# Designing a minibinder against an acyl-CoA thioesterase

A tryptophan on a helix, flanked by proline-bearing loop and strand segments, marks this site on the acyl-CoA thioesterase of Caedibacter taeniospiralis. An 86-residue minibinder faces it with its second and third helices. Every structure and binding outcome here is computed rather than measured.

Target sequence: MSFTVKIPVRWADTDAYQHVNNSVYFRYFEEVRFQWQEGQLRFKQWTKAHALQFVIASQKADYKKPVTYPNMLKIKQTPLMISNSSFTLAYEITLENDDNVYCTGEVKLVCFDPKTKRPYKMPDDIKSLLENA

Starting binder: MSLREAERALRRLVRRARRAYRRLRAAGASERLLRRVARVLRYIEEQFRMFRRNRRRGNEPQARVYFEWGERIARELIEVVRKALQ

In silico complex, binder last:
């Protein structure tokens, strides 16, 4: 199952050549993650109760076509891998009125306990929620 | 909001966006910035034309799409110019 959101390109996202800055795409991916979490009460309660952090271990983007302003993005998030303390999310960006792919991405996150300074094992019910991330 | 009210509101926003562009030019903004703002102004004007076309054809759902998007972009452009003139 995948999760899709619409995100408007902002004027400030683009440079003088009217293209979205390459680094801004990672902020779009983060926004998708935040929107997913806002709809997941159990996930939010669990992370808060244990004071956990999700740390980016790696991320990448492949820029296929430049995005310009103004545009409305459609960003599809798909879980690729879910392990005991980490998970990897894939991203695909199209425009609201254009099904061509403009950018793809991957982000690996590690569930981290700042008190122990070690990865934290995610419960099975949390891993099951991530199957729909 | 009725489509008649929406038309009046979007027309006012287009006029405000045009005025913002003229103020930016009068203030001596760079040619690069002026071209960028002008391109977005033409985009806003196209949204207004598409709104009116769909309203005339009785396609209210599509007219509302052009209104909502045109309004969002116009307000953002006006704010961009306001900040640039501070």
């Amino acid at each position: 199952m995948s999760f899709t959101v619409k995100i408007p390109v902002r004027w400030a996202d683009t440079d003088a050549y009217q293209h979205v800055n390459n680094s801004v795409y990672f902020r779009y991916f983060e926004e998708v993650r935040f929107q997913w979490q806002e709809g997941q009460l159990r996930f939010k309660q669990w992370t808060k109760a244990h004071a956990l952090q999700f740390v980016i271990a790696s991320q990448k983007a492949d820029y296929k076509k430049p995005v310009t302003y103004p545009n409305m993005l459609k960003i599809k998030q798909t879980p690729l891998m879910i392990s005991n303390s980490s998970f990897t999310l894939a991203y695909e960006i199209t425009l609201e009125n254009d099904d061509n792919v403009y950018c793809t991405g991957e982000v690996k996150l590690v569930c981290f306990d700042p008190k122990t300074k070690r990865p934290y094992k995610m419960p099975d019910d949390i891993k099951s929620l991530l199957e729909n991330a | 909001m009725s489509l008649r009210e929406a038309e009046r509101a979007l027309r006012r926003l287009v006029r405000r966006a045009r005025r913002a562009y003229r103020r930016l030019r009068a203030a001596g903004a760079s040619e690069r910035l002026l071209r960028r703002v002008a391109r977005v102004l033409r985009y806003i004007e196209e949204q207004f034309r598409m709104f009116r076309r769909n309203r005339r054809r009785g396609n209210e759902p599509q007219a509302r799409v052009y209104f909502e998007w045109g309004e969002r972009i116009a307000r953002e452009l006006i704010e961009v110019v306001r900040k640039a003139l501070q």

Each step mutates the parent, meaning the best binder so far. Mutated residues are always the binder's, and the partners they touch are the target's.

## Around the target's Trp11 and Pro70

Arg32 rests on the target's Ala16 and Val80 on Trp11, while Glu76 touches Arg10 and hydrogen-bonds to Tyr69 and the Trp11 backbone. Is binding preserved, improved or reduced by arginine 32 to isoleucine, glutamate 76 to glutamine and valine 80 to threonine? Greatly reduced, the prediction says. No reliable pose emerges, and no single mutation can be blamed.

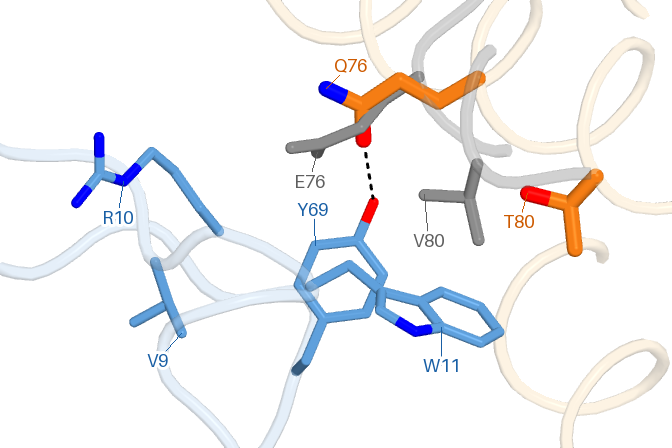
Glutamate 76 to glutamine and valine 80 to threonine near target Arg10, Trp11 and Tyr69, with old side chains gray, new ones orange and target residues blue. Each close-up shows one of several predicted models, with close polar atoms joined by dashes; the description keeps to bonds found in a majority of the models.

Val40 touches the target's Trp11 and Tyr69, Trp69 spans Pro8 and Pro70 through Met72, and Arg72 lies on Pro8 near Arg10. If the parent acquires valine 40 to isoleucine, tryptophan 69 to asparagine and arginine 72 to leucine, which way does binding move? Far downward, most likely. The binder cannot be placed confidently; perhaps small, polar asparagine suits this greasy patch poorly.

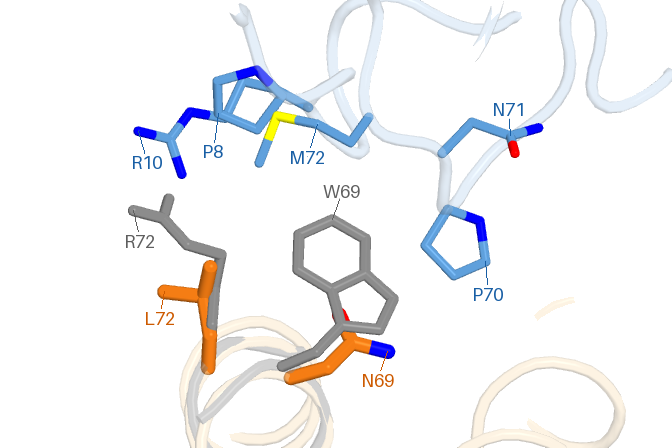
Tryptophan 69 to asparagine and arginine 72 to leucine, overlaid on the parent's pose by target Pro8, Arg10 and Met72.

Arg39 hydrogen-bonds to the target's Gln18 and Tyr69 backbone. Arginine 39 to lysine, with arginine 32 to tyrosine at Ala16 and glutamate 76 to tyrosine at Trp11: good idea or bad? Bad; predicted binding plummets, leaving no trustworthy pose. A ring may not fit where the carboxylate sat.

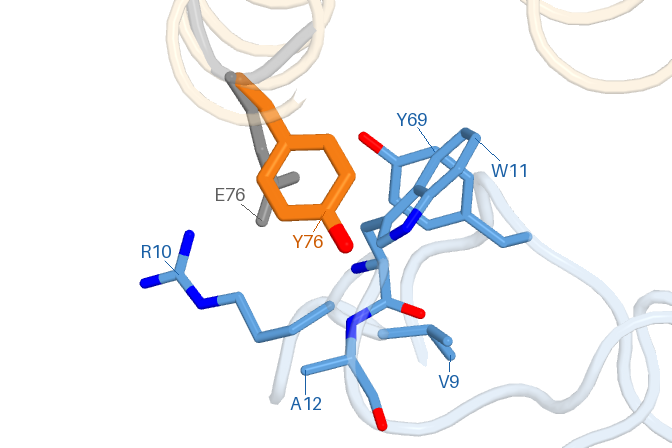
Glutamate 76 to tyrosine, overlaid on the parent's pose by target Arg10, Trp11 and Tyr69.

Ile73 lies against the target's Tyr69 and Pro70, beside the proline contacts of Trp69 and Arg72. Do tryptophan 69 to valine, arginine 72 to phenylalanine and isoleucine 73 to phenylalanine improve on the parent? Yes, a large predicted improvement, and this becomes the parent. Val69 keeps only Met72, Phe72 covers Pro8 and Arg10, and Phe73 reaches Pro8, Tyr69, Pro70 and Asn71. Aromatic rings stack well on proline, and a repulsion between arginines disappears, though the credit cannot be divided.

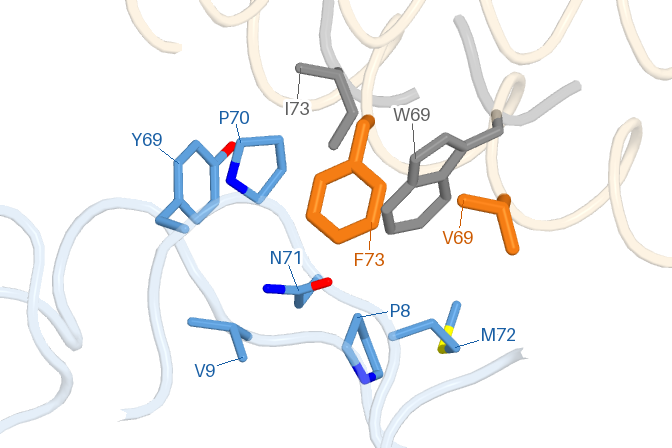
Isoleucine 73 to phenylalanine and tryptophan 69 to valine near target Pro8, Tyr69, Pro70 and Met72.

Val80 still leans on the target's Trp11. What does valine 80 to alanine do to binding? The computed binding weakens. Alanine still touches Trp11, and binder Glu76 gains a salt bridge to Arg10, but a lone methyl probably covers the indole less well.

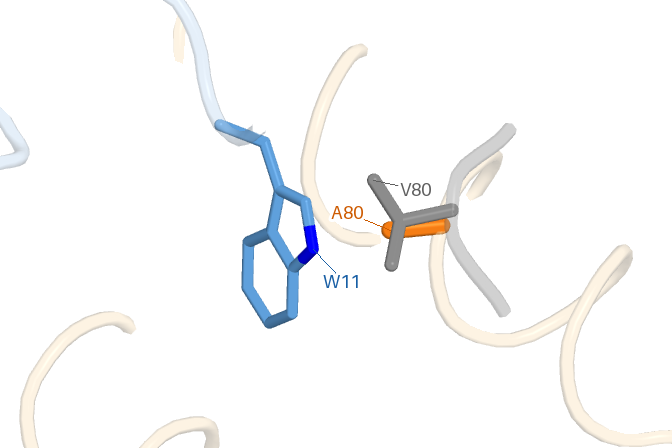
Valine 80 to alanine beside target Trp11.

Tyr43 and Phe73 both contact the target's Pro70. Where would tyrosine 43 to methionine plus phenylalanine 73 to tyrosine send binding? Downward, most likely. Met43 retains Pro70, while Tyr73 hydrogen-bonds to the backbones of Val9 and Asn71 but leaves Pro8. The new bonds do not bring a net gain.

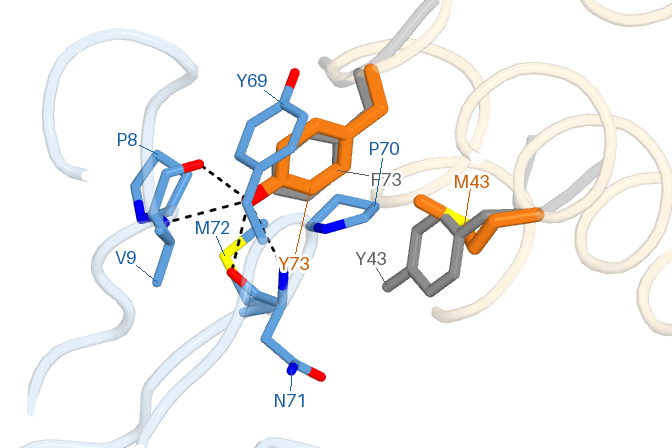
Phenylalanine 73 to tyrosine and tyrosine 43 to methionine near target Pro8, Val9, Pro70 and Asn71.

Is tyrosine 43 to glutamine, replacing that ring on the target's Pro70, a good idea or a bad one? Neither, really; predicted binding holds steady, and the parent stays. Glutamine keeps the contact and binder Glu76 pairs with Arg10, so a ring seems dispensable here.

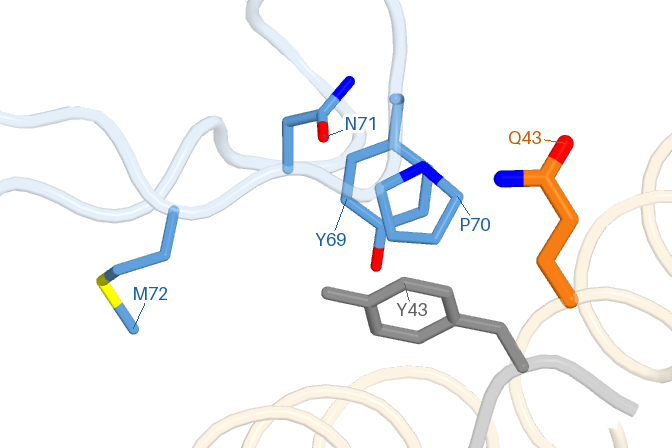
Tyrosine 43 to glutamine beside target Pro70 and Asn71.

Is tyrosine 43 to methionine alone, at the same proline, an improvement? No, the model puts it behind the parent. Methionine still touches the target's Pro70, so contacts do not explain the loss. It could account for the earlier paired decline, leaving Tyr73's effect uncertain.

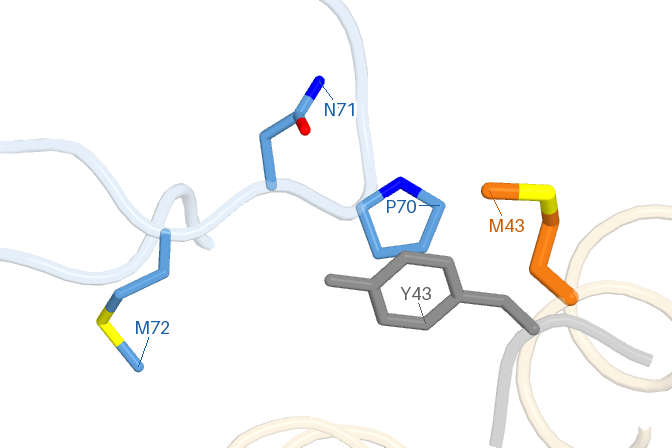
Tyrosine 43 to methionine beside target Pro70 and Met72.

## The Trp11 backbone and the edges of the site

Arg39 now only grazes the target's Gln18, while Glu76 touches Arg10 and bonds to Trp11 and Tyr69. How does binding fare with arginine 39 to leucine and glutamate 76 to glutamine? It is predicted to fall sharply. Leu39 brushes Tyr69, and Gln76 keeps the hydrogen bonds but leaves Arg10. Losing negative charge near that arginine may matter, although the leucine could also be responsible.

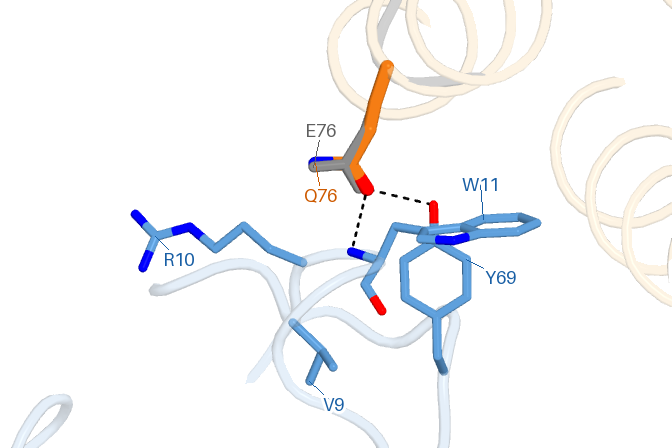
Glutamate 76 to glutamine near target Arg10, Trp11 and Tyr69.

Arg32 has no lasting partner, Gln62 hydrogen-bonds to the target's Asn97, and Val65 touches Glu96. Given arginine 32 to lysine, glutamine 62 to arginine and valine 65 to leucine, where does binding go? Probably nowhere, and the parent stays. Lys32 remains unengaged, Arg62 skims Asn97 and Leu65 keeps Glu96, suggesting a tolerant rim.

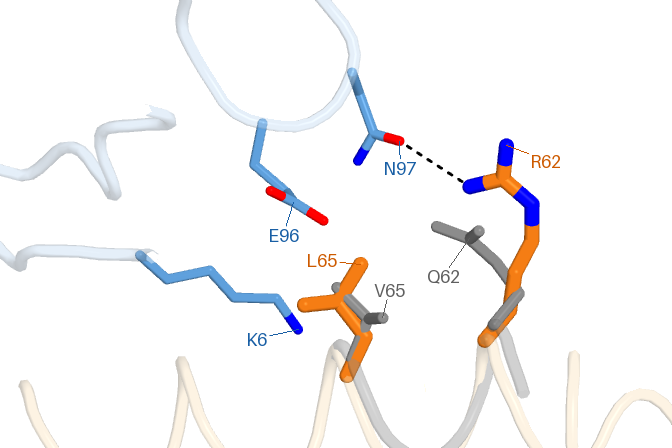
Valine 65 to leucine and glutamine 62 to arginine near target Lys6, Glu96 and Asn97.

Valine 80 to methionine lengthens a side chain resting on the target's Trp11: good idea or bad? Bad; modelled affinity drops steeply. Met80 makes no stable contact, and binder Glu76 loses its backbone bond to Trp11 and its packing against Arg10 and Tyr69. The longer chain apparently unsettles its neighbour.

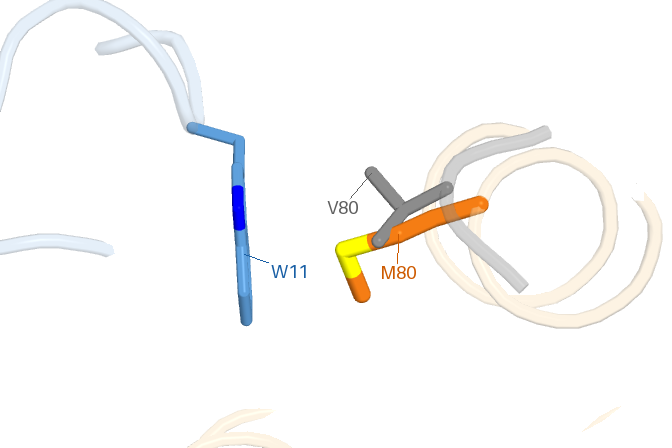
Valine 80 to methionine beside target Trp11.

Arg36 hydrogen-bonds to the target's Thr14 and Trp11 backbone, Arg39 grazes Gln18, and Tyr43 sits on Pro70. Do arginine 36 to methionine, arginine 39 to lysine and tyrosine 43 to arginine beat the parent? No, predicted binding is far weaker. Lys39 bonds to Gln18 and Arg43 to Asn71 and the Pro70 backbone, but Met36 only packs against Trp11 and Gln18. Losing Arg36's polar head is one possible cause.

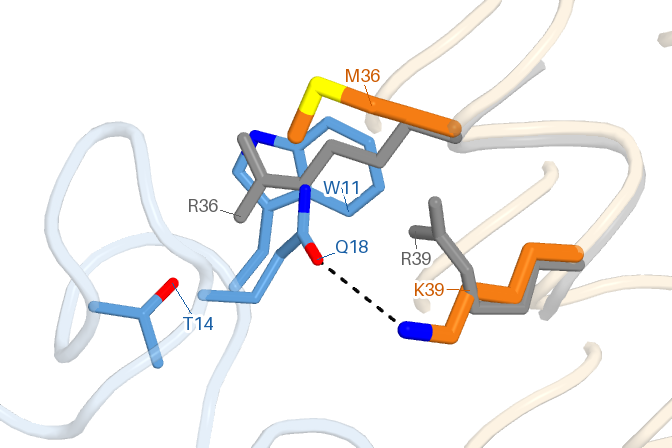
Arginine 36 to methionine and arginine 39 to lysine near target Trp11, Thr14 and Gln18.

Glu76 still touches the target's Arg10 and bonds to Tyr69 and the Trp11 backbone. Is binding preserved, improved or reduced by glutamate 76 to aspartate? Improved, by prediction, and aspartate is carried forward. It keeps the hydrogen bonds without touching Arg10. Binder Phe73 gains Met72 and Leu77 regains Trp11, though Arg36 loses its backbone bond and Val40 and Val65 lose packing. The shorter acid may let the helix settle closer.

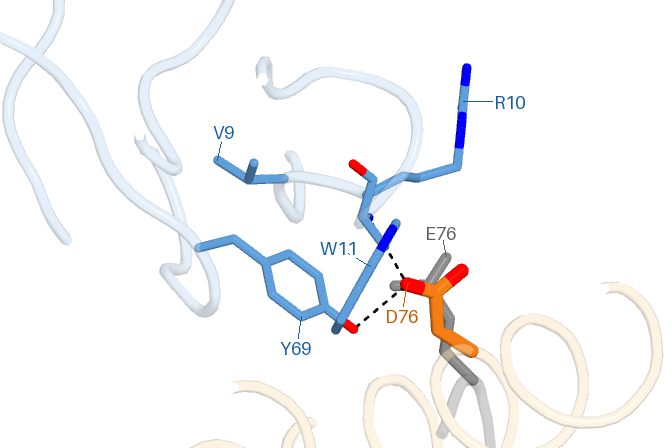
Glutamate 76 to aspartate near target Arg10, Trp11 and Tyr69.

## From the target's Glu96 across the prolines

Val65 now scarcely reaches the target's Glu96, and Leu77 touches Trp11. With valine 65 to tyrosine and leucine 77 to alanine, which way does binding move? Upward, most likely, and both mutations join the parent. Tyr65 lies against Lys6 and hydrogen-bonds to Glu96, Ala77 just brushes Tyr69, and binder Arg39 and Val40 settle on Pro70. Tyrosine's reach is a plausible cause, though it is not tested alone.

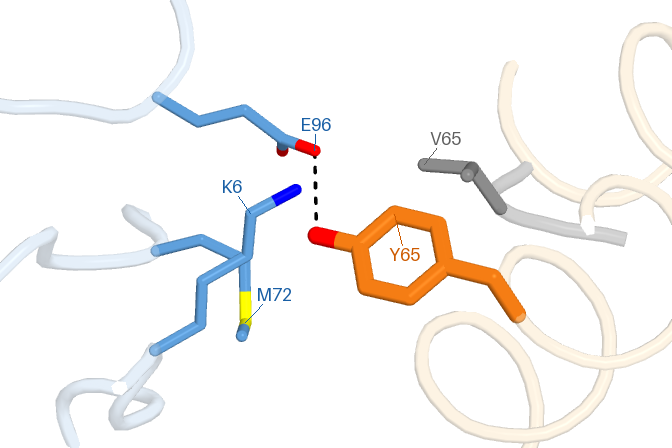
Valine 65 to tyrosine near target Lys6, Met72 and Glu96.

Arg36 lies on the target's Trp11 and Gln18, Phe72 on Pro8 and Arg10, and Phe73 across Pro8, Tyr69, Pro70 and Met72. Are arginine 36 to lysine, phenylalanine 72 to leucine and phenylalanine 73 to glycine a good idea? No; expected binding collapses, without a dependable pose. Removing both rings probably hollows out the interface, and glycine may loosen the helix.

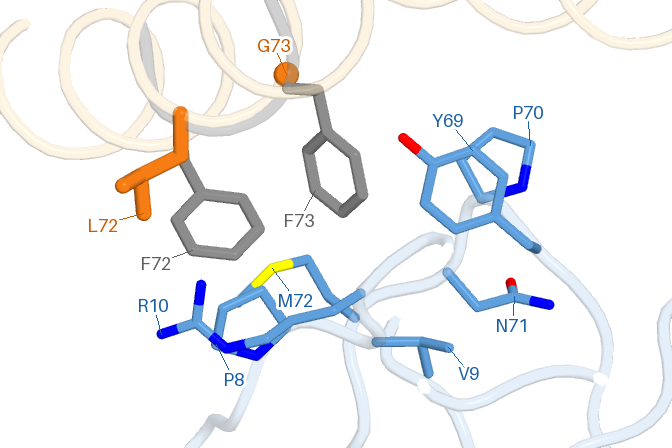
Phenylalanine 73 to glycine and phenylalanine 72 to leucine, overlaid on the parent's pose by target Pro8, Tyr69 and Pro70.

Val37 touches the target's Trp11, and Val40 touches Tyr69 and Pro70. Do valine 37 to isoleucine and valine 40 to alanine improve matters? No, the variant is modelled as on par, and the parent stays. Ile37 holds Trp11, Ala40 retreats to glancing contact, and binder Arg39 bonds to Gln18. Small changes may cancel.

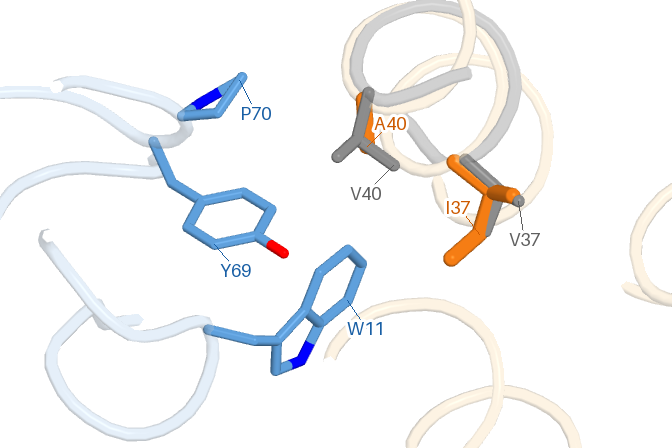
Valine 40 to alanine and valine 37 to isoleucine near target Trp11, Tyr69 and Pro70.

Phe72 covers the target's Pro8 and Arg10. What follows from phenylalanine 72 to tyrosine? Predicted binding is reduced. Tyr72 keeps Pro8 but loses Arg10, and binder Arg32 loses a bond to the Ala16 backbone, although Arg39 gains one to Gln18. The hydroxyl finds no target partner and may shift the ring.

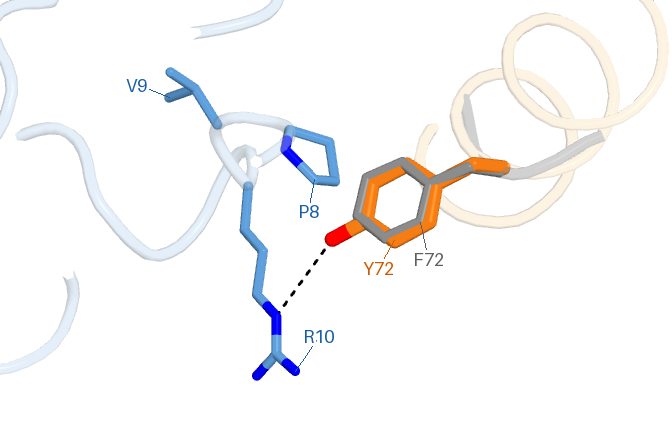
Phenylalanine 72 to tyrosine near target Pro8, Val9 and Arg10.

## What the target wants

The best design carries Tyr65, Val69, Phe72, Phe73, Asp76 and Ala77. Its modelled interface is confident, and its predicted binding far exceeds the start's.

Final binder: MSLREAERALRRLVRRARRAYRRLRAAGASERLLRRVARVLRYIEEQFRMFRRNRRRGNEPQARYYFEVGEFFARDAIEVVRKALQ

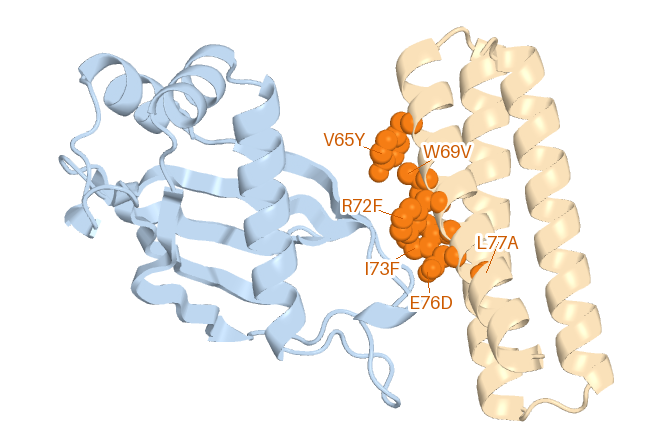
The whole final complex, with the target pale blue, the binder pale orange and side chains that differ from the start as orange spheres.

The predictions favor phenylalanines at binder positions 72 and 73, over the target's Pro8, Arg10, Tyr69 and Pro70, with valine at 69 against Met72. They favor a short acid at 76, bonding to Tyr69 and the Trp11 backbone, and compact valine at 80 on Trp11, which binder Leu33, Arg36 and Val37 also surround. Tyrosine at 65, paired with alanine at 77, extends the interface to Lys6 and Glu96. Position 43 accepts tyrosine or glutamine.

They disfavor alanine or methionine at 80, methionine at 43 and tyrosine at 72. Replacing Arg36, neutralizing position 76 and stripping both phenylalanines also look risky, though each is tested only alongside other mutations.